# A nanobody against the helical face of a DUF982 protein

The surface covered here belongs to a DUF982 domain-containing protein from Rhizobiaceae. It consists mainly of two helical stretches rich in alanine, valine and leucine, joined by a loop that carries acidic residues. The binder is a nanobody (VHH) of 125 residues that reaches this surface with all three of its complementarity-determining regions (CDRs).

Target sequence: MSLNISDEFPAVRLLFGGAQRYKLVQTVADAAVVLVEDWPCDDGEEYINALVVCLSAYQHAVPARAAREALIRAADEVRIPHLSIVR

Starting nanobody: QVQLVESGGGVVQPGRSLRLSCAASGSLRGIIYVGWYRQAPGKQRELVASIRSRGDDTNYADSVKGRFTISRDNSKNTMYLQMNSLKPEDTAVYYCYAERFLVLGGYYLGARDYWGQGTQVTVSS

The predicted pose of the binder on its target:
């Protein structure tokens, strides 16, 4: 018996390269990909926490919003600007 | 692509201490947990201690709490297990492990475990 939990959350726009490009993040998978592919470091405490939370959310052990909040903390840790798009 | 090398095992008397080391090399990006498992003859491999690769979140088996301490030195990509007050029941092969976060095809998330070859710890009089 599987439990289906939405992997979507209120969007966050991350601004990379001195705000010359952005990534729109709306799902747990989006968060995971940006952490793996676009992150400027691999050694931050909040960065590692965000990876763990993304895995937990993908496995439906925590809500998708937890991954969003962990991503924001990781962005703050490395000073990546972000804009929350609340809907 | 992650290589883990344990050292520090040996034969000691009950009540004595040992310190295990695990040096990591290779592609370390995405490692989220590191730690130690052990396997005694005829038994299944069991968790001894783990620590988040960054931060201070630790986990210990009940049988070792208060006696064993896990730590890491990220500048040397090395982790340690300080084993105090050793008992005969701590006799086992001790394995270093690392857990790496995975993204496959942009949508599948999981983790892959990497293991060292093991180091023998024997506690006997």
């Amino acid at each position: 018996m599987s439990l289906n939990i939405s992997d979507e959350f209120p969007a966050v726009r991350l601004l990379f390269g001195g705000a010359q490009r952005y990534k729109l993040v709306q799902t747990v998978a989006d968060a995971a990909v940006v952490l793996v592919e676009d992150w400027p470091c691999d050694d931050g405490e909040e960065y590692i926490n965000a990876l763990v939370v993304c895995l937990s959310a993908y496995q439906h052990a925590v809500p998708a919003r937890a991954a969003r909040e962990a991503l924001i903390r990781a962005a703050d840790e490395v000073r990546i600007p972000h804009l929350s798009i609340v809907r | 692509q992650v290589q883990l090398v344990e050292s520090g095992g040996g034969v000691v008397q009950p009540g004595r201490s040992l310190r295990l080391s695990c040096a990591a090399s290779g592609s370390l990006r995405g490692i989220i947990y590191v730690g130690w498992y052990r396997q005694a003859p005829g038994k299944q491999r069991e968790l001894v201690a783990s620590i988040r690769s960054r931060g201070d979140d630790t986990n210990y088996a009940d049988s070792v709490k208060g006696r064993f301490t896990i730590s890491r030195d990220n500048s040397k990509n090395t982790m340690y297990l300080q084993m105090n007050s050793l008992k005969p029941e701590d006799t086992a092969v001790y394995y270093c492990y690392a857990e790496r976060f995975l993204v496959l095809g942009g949508y599948y998330l999981g983790a892959r475990d990497y293991w060292g070859q093991g180091t023998q710890v024997t506690v006997s009089s």

Every structure and every effect on binding described here comes from computation, and none from measurement. Residues are numbered sequentially along each chain, without an antibody numbering scheme. All substitutions are in the nanobody, and each variant is built on and compared with the incumbent, the best design up to that point.

## CDR1, CDR2 and the second helix

The first variant is Ile32Gln. In the starting design, Ile32 of CDR1 lies against the target's Ile48, Leu51 and Val52. Predicted affinity falls sharply, and the variant cannot be placed on the target with confidence. A likely reason is that glutamine brings a polar amide to an aliphatic patch, where it would shed water without finding hydrogen-bond partners.

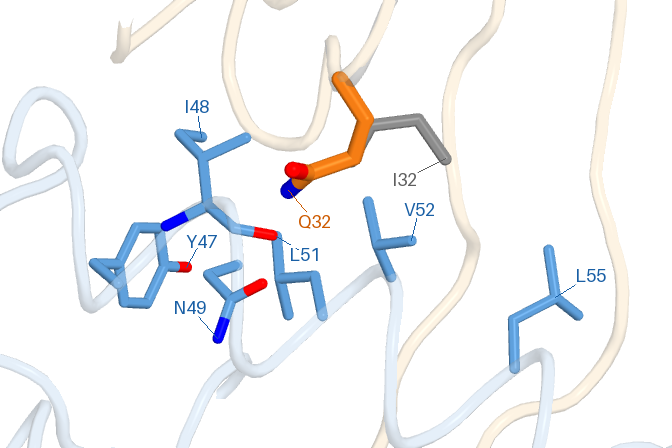
Ile32Gln, laid onto the earlier design's pose near target Ile48, Leu51 and Val52, with the old side chain in gray, the new one in orange and target residues in blue. Here and below, any dashes link polar atoms that lie close in one sampled model; some don't hold up in repeat predictions, and the text doesn't count them.

Ile31Leu/Arg52Pro alters two loops at once. Ile31 of CDR1 only grazes the target's Ile48, while Arg52 of CDR2 rests on Ile48 and Val52 and hydrogen-bonds to Asn49. The pair is predicted to weaken binding greatly, leaving no reliable model of the complex. Proline cannot supply arginine's reach or its hydrogen bond and may also distort CDR2, although the two substitutions cannot be judged separately.

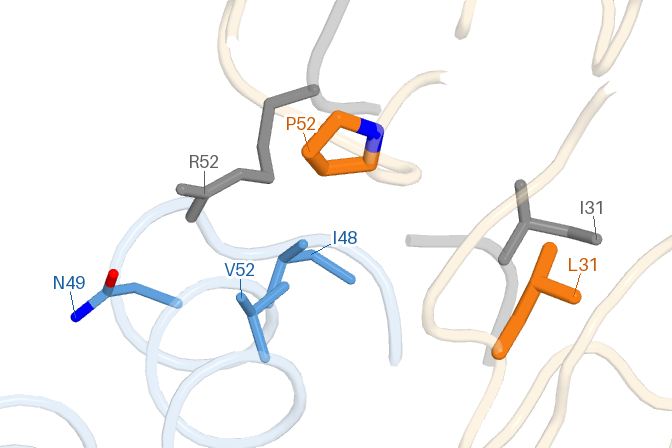
Ile31Leu and Arg52Pro beside target Ile48, Asn49 and Val52.

In Gly30Pro/Tyr107His, both original residues are at the margin of the interface: Gly30 of CDR1 brushes the target's Leu51, and Tyr107 of CDR3 brushes its Tyr58. This variant is a much poorer predicted binder, with no dependable pose. Such light contacts do not explain the loss. Proline may restrict the CDR1 backbone unfavorably, but the histidine could also contribute.

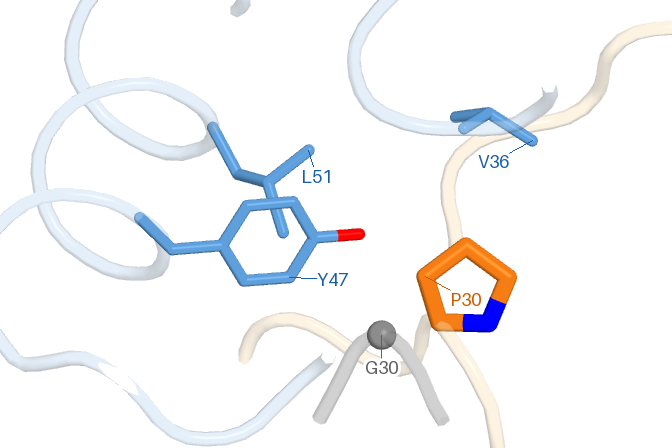
Gly30Pro near target Val36, Tyr47 and Leu51.

## The two ends of the site

Gly106Tyr/Leu109Arg lies wholly in CDR3. Gly106 makes slight contact with the target's Ala29 and Val33, and Leu109 sits against its Ala32, Cys54 and Tyr58. The substitutions are predicted to destabilize the complex. Tyr106 touches the target as lightly as glycine does, and Arg109 keeps no consistent contact. Placing a charge on a nonpolar patch is the more plausible cause, though neither substitution is tested alone.

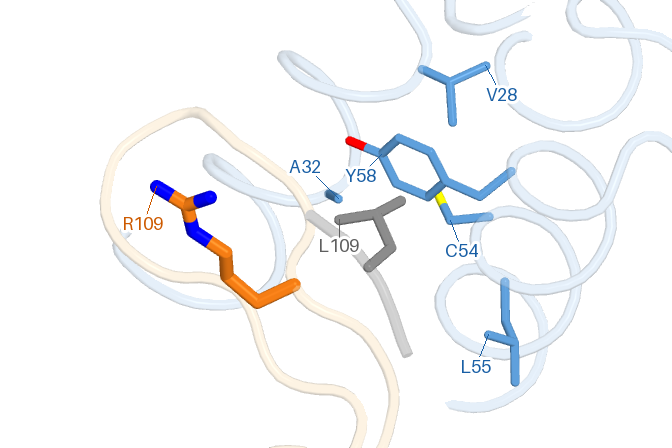
Leu109Arg near target Ala32, Cys54 and Tyr58.

At the acidic end of the site, Arg29Lys replaces a CDR1 arginine that lies against the target's Asp42 and hydrogen-bonds to the backbone of its Val36 and Trp39. Predicted affinity drops steeply, and no convincing bound arrangement emerges. Lysine keeps the positive charge, so charge alone appears insufficient. Arginine's flat guanidinium group can donate hydrogen bonds to several spaced acceptors, a geometry that lysine's amine matches poorly.

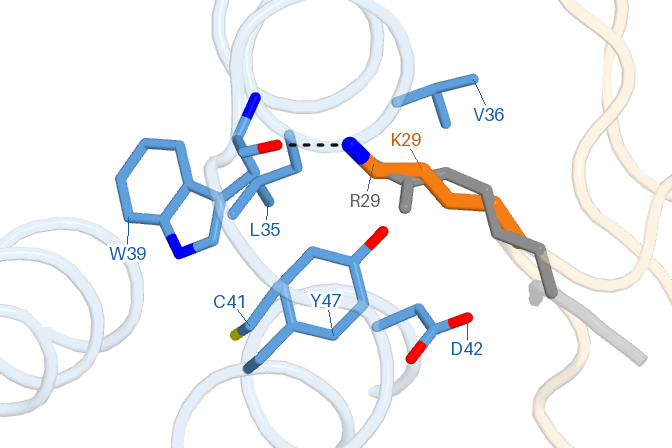
Arg29Lys beside target Val36, Trp39 and Asp42.

Leu109Ile exchanges the leucine on the target's Ala32, Cys54 and Tyr58 for its isomer. The substitution is predicted to strengthen binding, and the variant becomes the incumbent. Ile109 keeps Ala32 and Tyr58 as partners and trades Cys54 for Val28 and Leu55. Since size and polarity hardly change, the gain probably comes from shape, with the branch nearer the backbone fitting better between the helices.

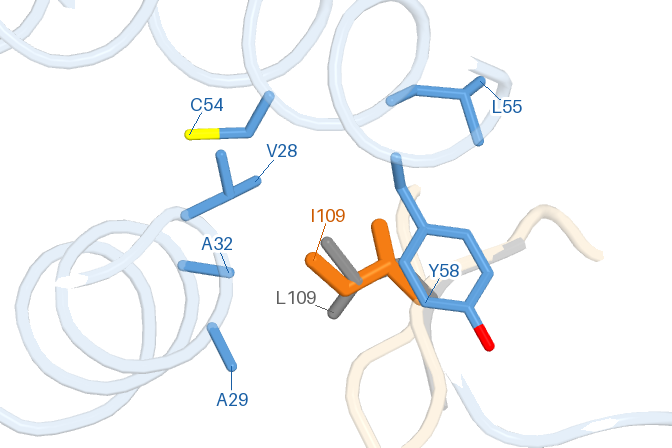
Leu109Ile among target Val28, Ala32, Cys54, Leu55 and Tyr58.

## CDR3 along the first helix

Val103Leu lengthens a CDR3 side chain that rests on the target's Ala32 and Val36. Predicted affinity falls, so the incumbent stands. Leu103 retains both contacts and adds the target's Val33, while the nanobody's Arg29 gains a hydrogen bond to the backbone of Val36. These contacts do not account for the decline, and they show that touching more of the target need not improve a design.

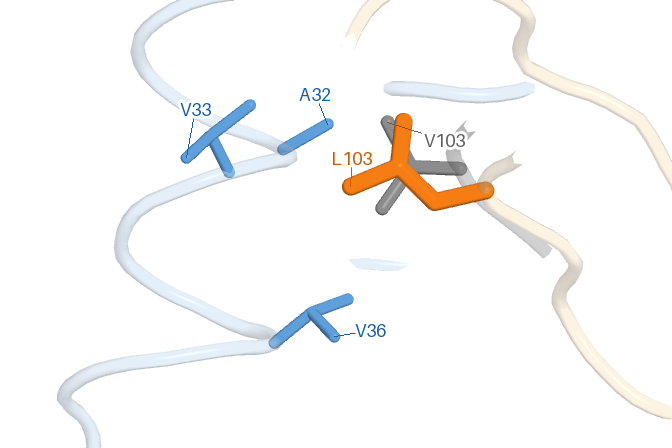
Val103Leu against target Ala32, Val33 and Val36.

Val103Leu/Tyr107Gly combines that substitution with removal of a nearby aromatic side chain. In the incumbent, Val103 still lies on the target's Ala32 and Val36, and the backbone of Tyr107 hydrogen-bonds to the target's Tyr58. The double variant is a better predicted binder, and both substitutions are carried forward.

Leu103 again covers the target's Ala32, Val33 and Val36, while Gly107 only skims Ala29 and Tyr58. Because Val103Leu alone is unfavorable, Tyr107Gly makes the difference in this background. Glycine may give the loop enough freedom to seat the longer leucine, but its effect alongside Val103 is unknown.

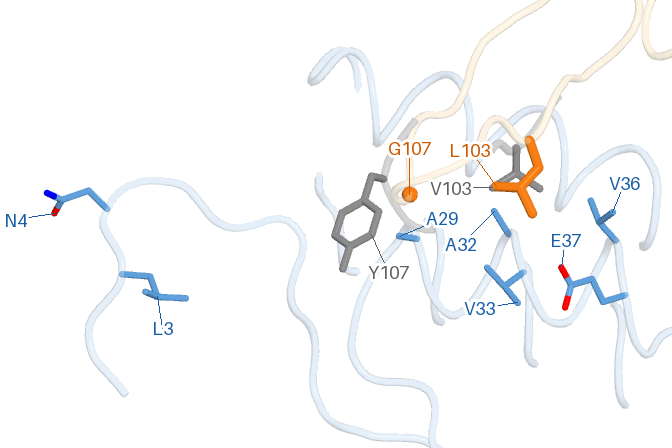
Val103Leu and Tyr107Gly near target Ala29, Ala32, Val33 and Val36.

## The center of the face and its polar border

Phe101Leu changes a CDR3 residue that spans both target helices, touching Ala32 and Val36 on the first and Leu51, Cys54 and Leu55 on the second. The substitution is predicted to weaken binding. Leu101 reaches only Leu51, which suggests that it is too small to fill the space the ring occupies. Elsewhere, the nanobody's Arg29 loses its salt bridge to the target's Asp42 and gains hydrogen bonds to the backbone of Trp39 and Cys41, and Leu103 picks up the target's Glu37.

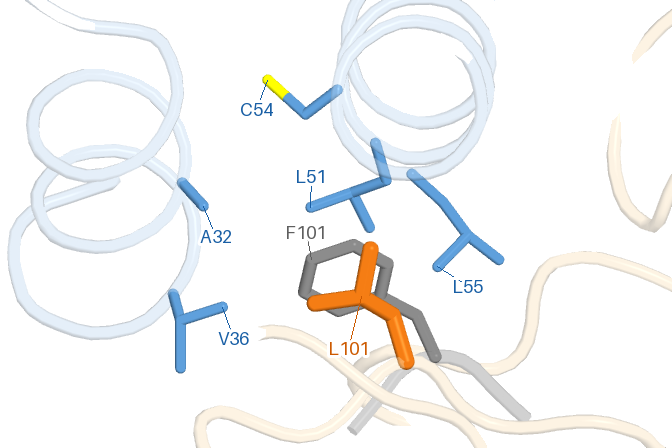
Phe101Leu among target Ala32, Val36, Leu51, Cys54 and Leu55.

Arg52Tyr returns to CDR2, where the incumbent's arginine hydrogen-bonds to the target's Asn49 and lies on its Val52. The complex is predicted to be strongly destabilized. Tyr52 keeps the Val52 contact but lacks the hydrogen bond. The nanobody's Asp56 now sits close to the target's Glu45, bringing two negative charges together, while Arg54 and Phe101 lose contact with the target's Gly44 and Cys54, respectively. Arg52 thus seems to help position its loop, and its charge may offset the nearby acids.

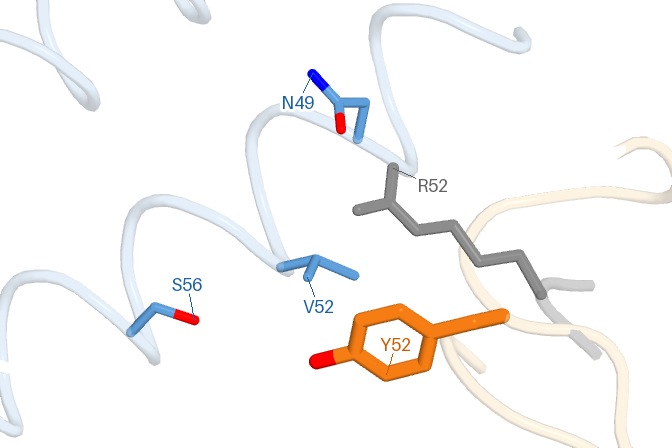
Arg52Tyr beside target Asn49, Val52 and Ser56.

Arg52Asn/Tyr108His replaces the same arginine, with its contacts to Asn49 and Val52, together with a CDR3 tyrosine that leans on the target's Tyr58. The result is a far poorer predicted binder. His108 stays against Tyr58 and adds a hydrogen bond to it, whereas Asn52 has no lasting hold on the target. The nanobody's Arg54 also loses its grip on the target's Asp43 and Gly44, although Arg29 gains a hydrogen bond to the backbone of Cys41. The lost contacts point toward the short, uncharged Asn52, without excluding a role for His108.

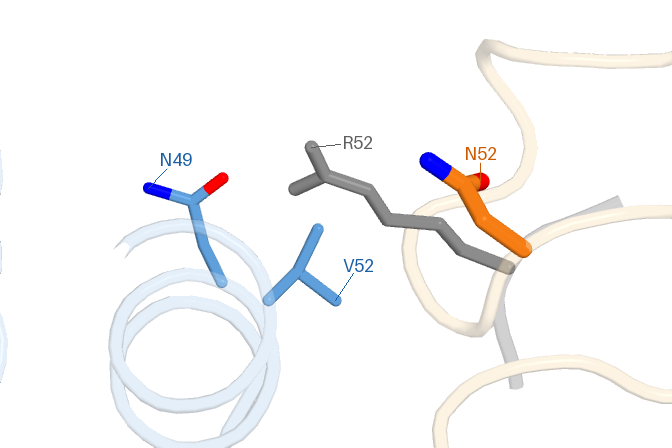
Arg52Asn near target Asn49 and Val52.

In Arg29Lys/Gly110Pro, the arginine being replaced lies against the target's Asp42 and forms a salt bridge with it, and Gly110 of CDR3 just reaches the target's Leu55. Predicted affinity falls a long way, and the binding mode becomes uncertain. Arg29Lys behaves similarly on its own in the starting design, so it may be sufficient cause, and little can be concluded about the proline.

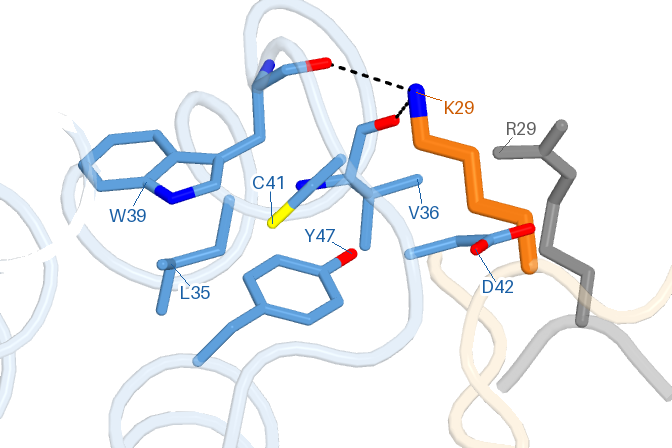
Arg29Lys near target Val36, Trp39, Cys41 and Asp42.

Phe101Asp puts a carboxylate in place of the ring that contacts the target's Ala32, Val36, Leu51, Cys54 and Leu55. It is predicted to weaken binding severely, and no trustworthy pose is found. Aspartate would both leave space unfilled and bury a charge among nonpolar side chains.

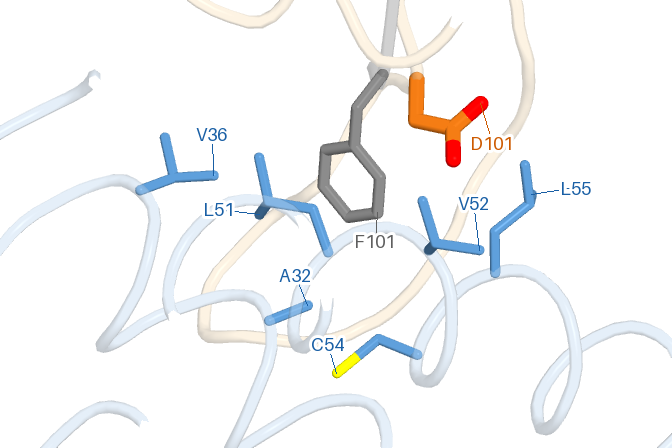
Phe101Asp, laid onto the earlier design's pose, among target Ala32, Val36, Leu51, Cys54 and Leu55.

Phe101Ile replaces the same helix-spanning ring with a branched aliphatic group. This variant is a much poorer predicted binder than the incumbent. Like leucine, Ile101 touches only the target's Leu51, and the contacts do not reveal why its penalty is larger. Taken together, the substitutions at this position suggest that it needs the breadth of a ring as well as hydrophobicity.

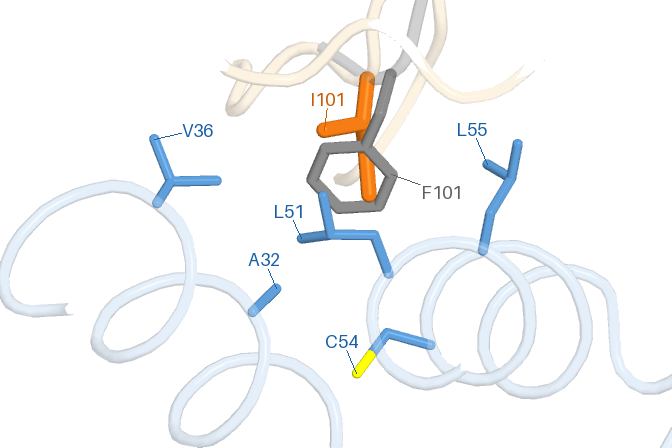
Phe101Ile among target Ala32, Val36, Leu51, Cys54 and Leu55.

## The rims at Tyr58 and Tyr47

Tyr108Asn shortens the side chain that leans on the target's Tyr58. Predicted affinity is essentially unchanged, and the incumbent is retained. Asn108 remains against Tyr58 and forms a hydrogen bond with it, which may compensate for the missing ring. This tolerance also supports the inference that position 52 drives the loss in Arg52Asn/Tyr108His.

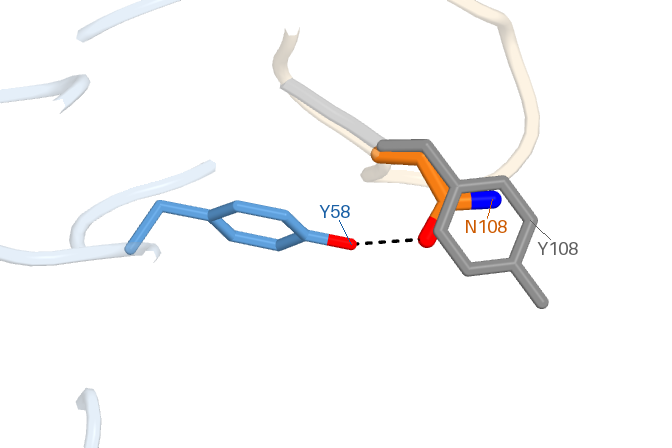
Tyr108Asn beside target Tyr58.

Gly30His adds a side chain at a CDR1 position that has no persistent target contact in the incumbent. It is predicted to stabilize the complex, and the substitution is kept. His30 settles against the target's Val36, Tyr47 and Leu51 and hydrogen-bonds to Tyr47, while the nanobody's Phe101 gives up its contact with Ala32. The imidazole probably suits this spot because it offers a flat face to nonpolar neighbors and a polar edge to the tyrosine.

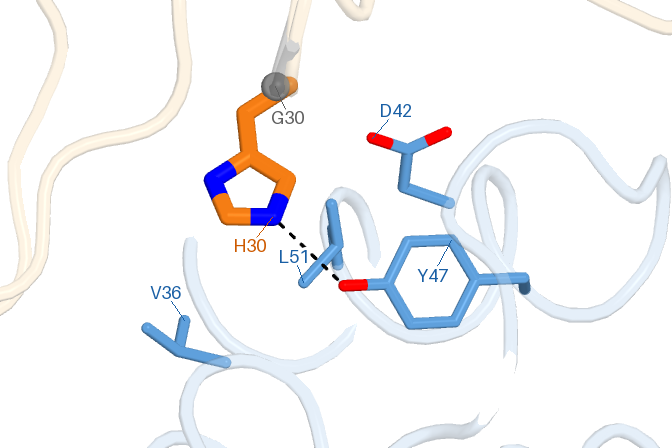
Gly30His among target Val36, Asp42, Tyr47 and Leu51.

## The complete interface

The best design overall is this last variant, which carries Gly30His/Val103Leu/Tyr107Gly/Leu109Ile. It is a far better predicted binder than the starting nanobody, and its interface is modelled with confidence.

Final nanobody: QVQLVESGGGVVQPGRSLRLSCAASGSLRHIIYVGWYRQAPGKQRELVASIRSRGDDTNYADSVKGRFTISRDNSKNTMYLQMNSLKPEDTAVYYCYAERFLLLGGGYIGARDYWGQGTQVTVSS

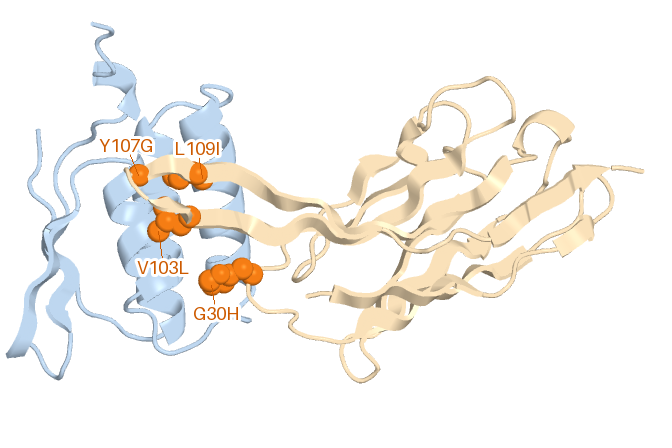
The whole final complex, with the target in pale blue, the nanobody in pale orange and the side chains that differ from the start as orange spheres.

The predictions favor a binder that fills the nonpolar face with closely fitted side chains. Phe101 bridges the target's helices, Ile32 covers its Ile48, Leu51 and Val52, and Ile109 fits among its Val28, Ala32, Leu55 and Tyr58. Leucine at nanobody position 103 is favored only in combination with Gly107. At the rims, His30 supplies both packing and a hydrogen bond to the target's Tyr47, while position 108 accepts either tyrosine or asparagine.

Along the polar border, the predictions favor arginine: Arg29 for the target's Asp42 and nearby backbone, and Arg52 for its Asn49. The nanobody's Arg54 also contacts the acidic loop and Tyr33 rests on the target's Val52, but neither is varied here. The choices to avoid are a polar side chain at nanobody position 32, a smaller or charged one at 101, lysine at 29, loss of the arginine at 52 and, less certainly, a charge at 109.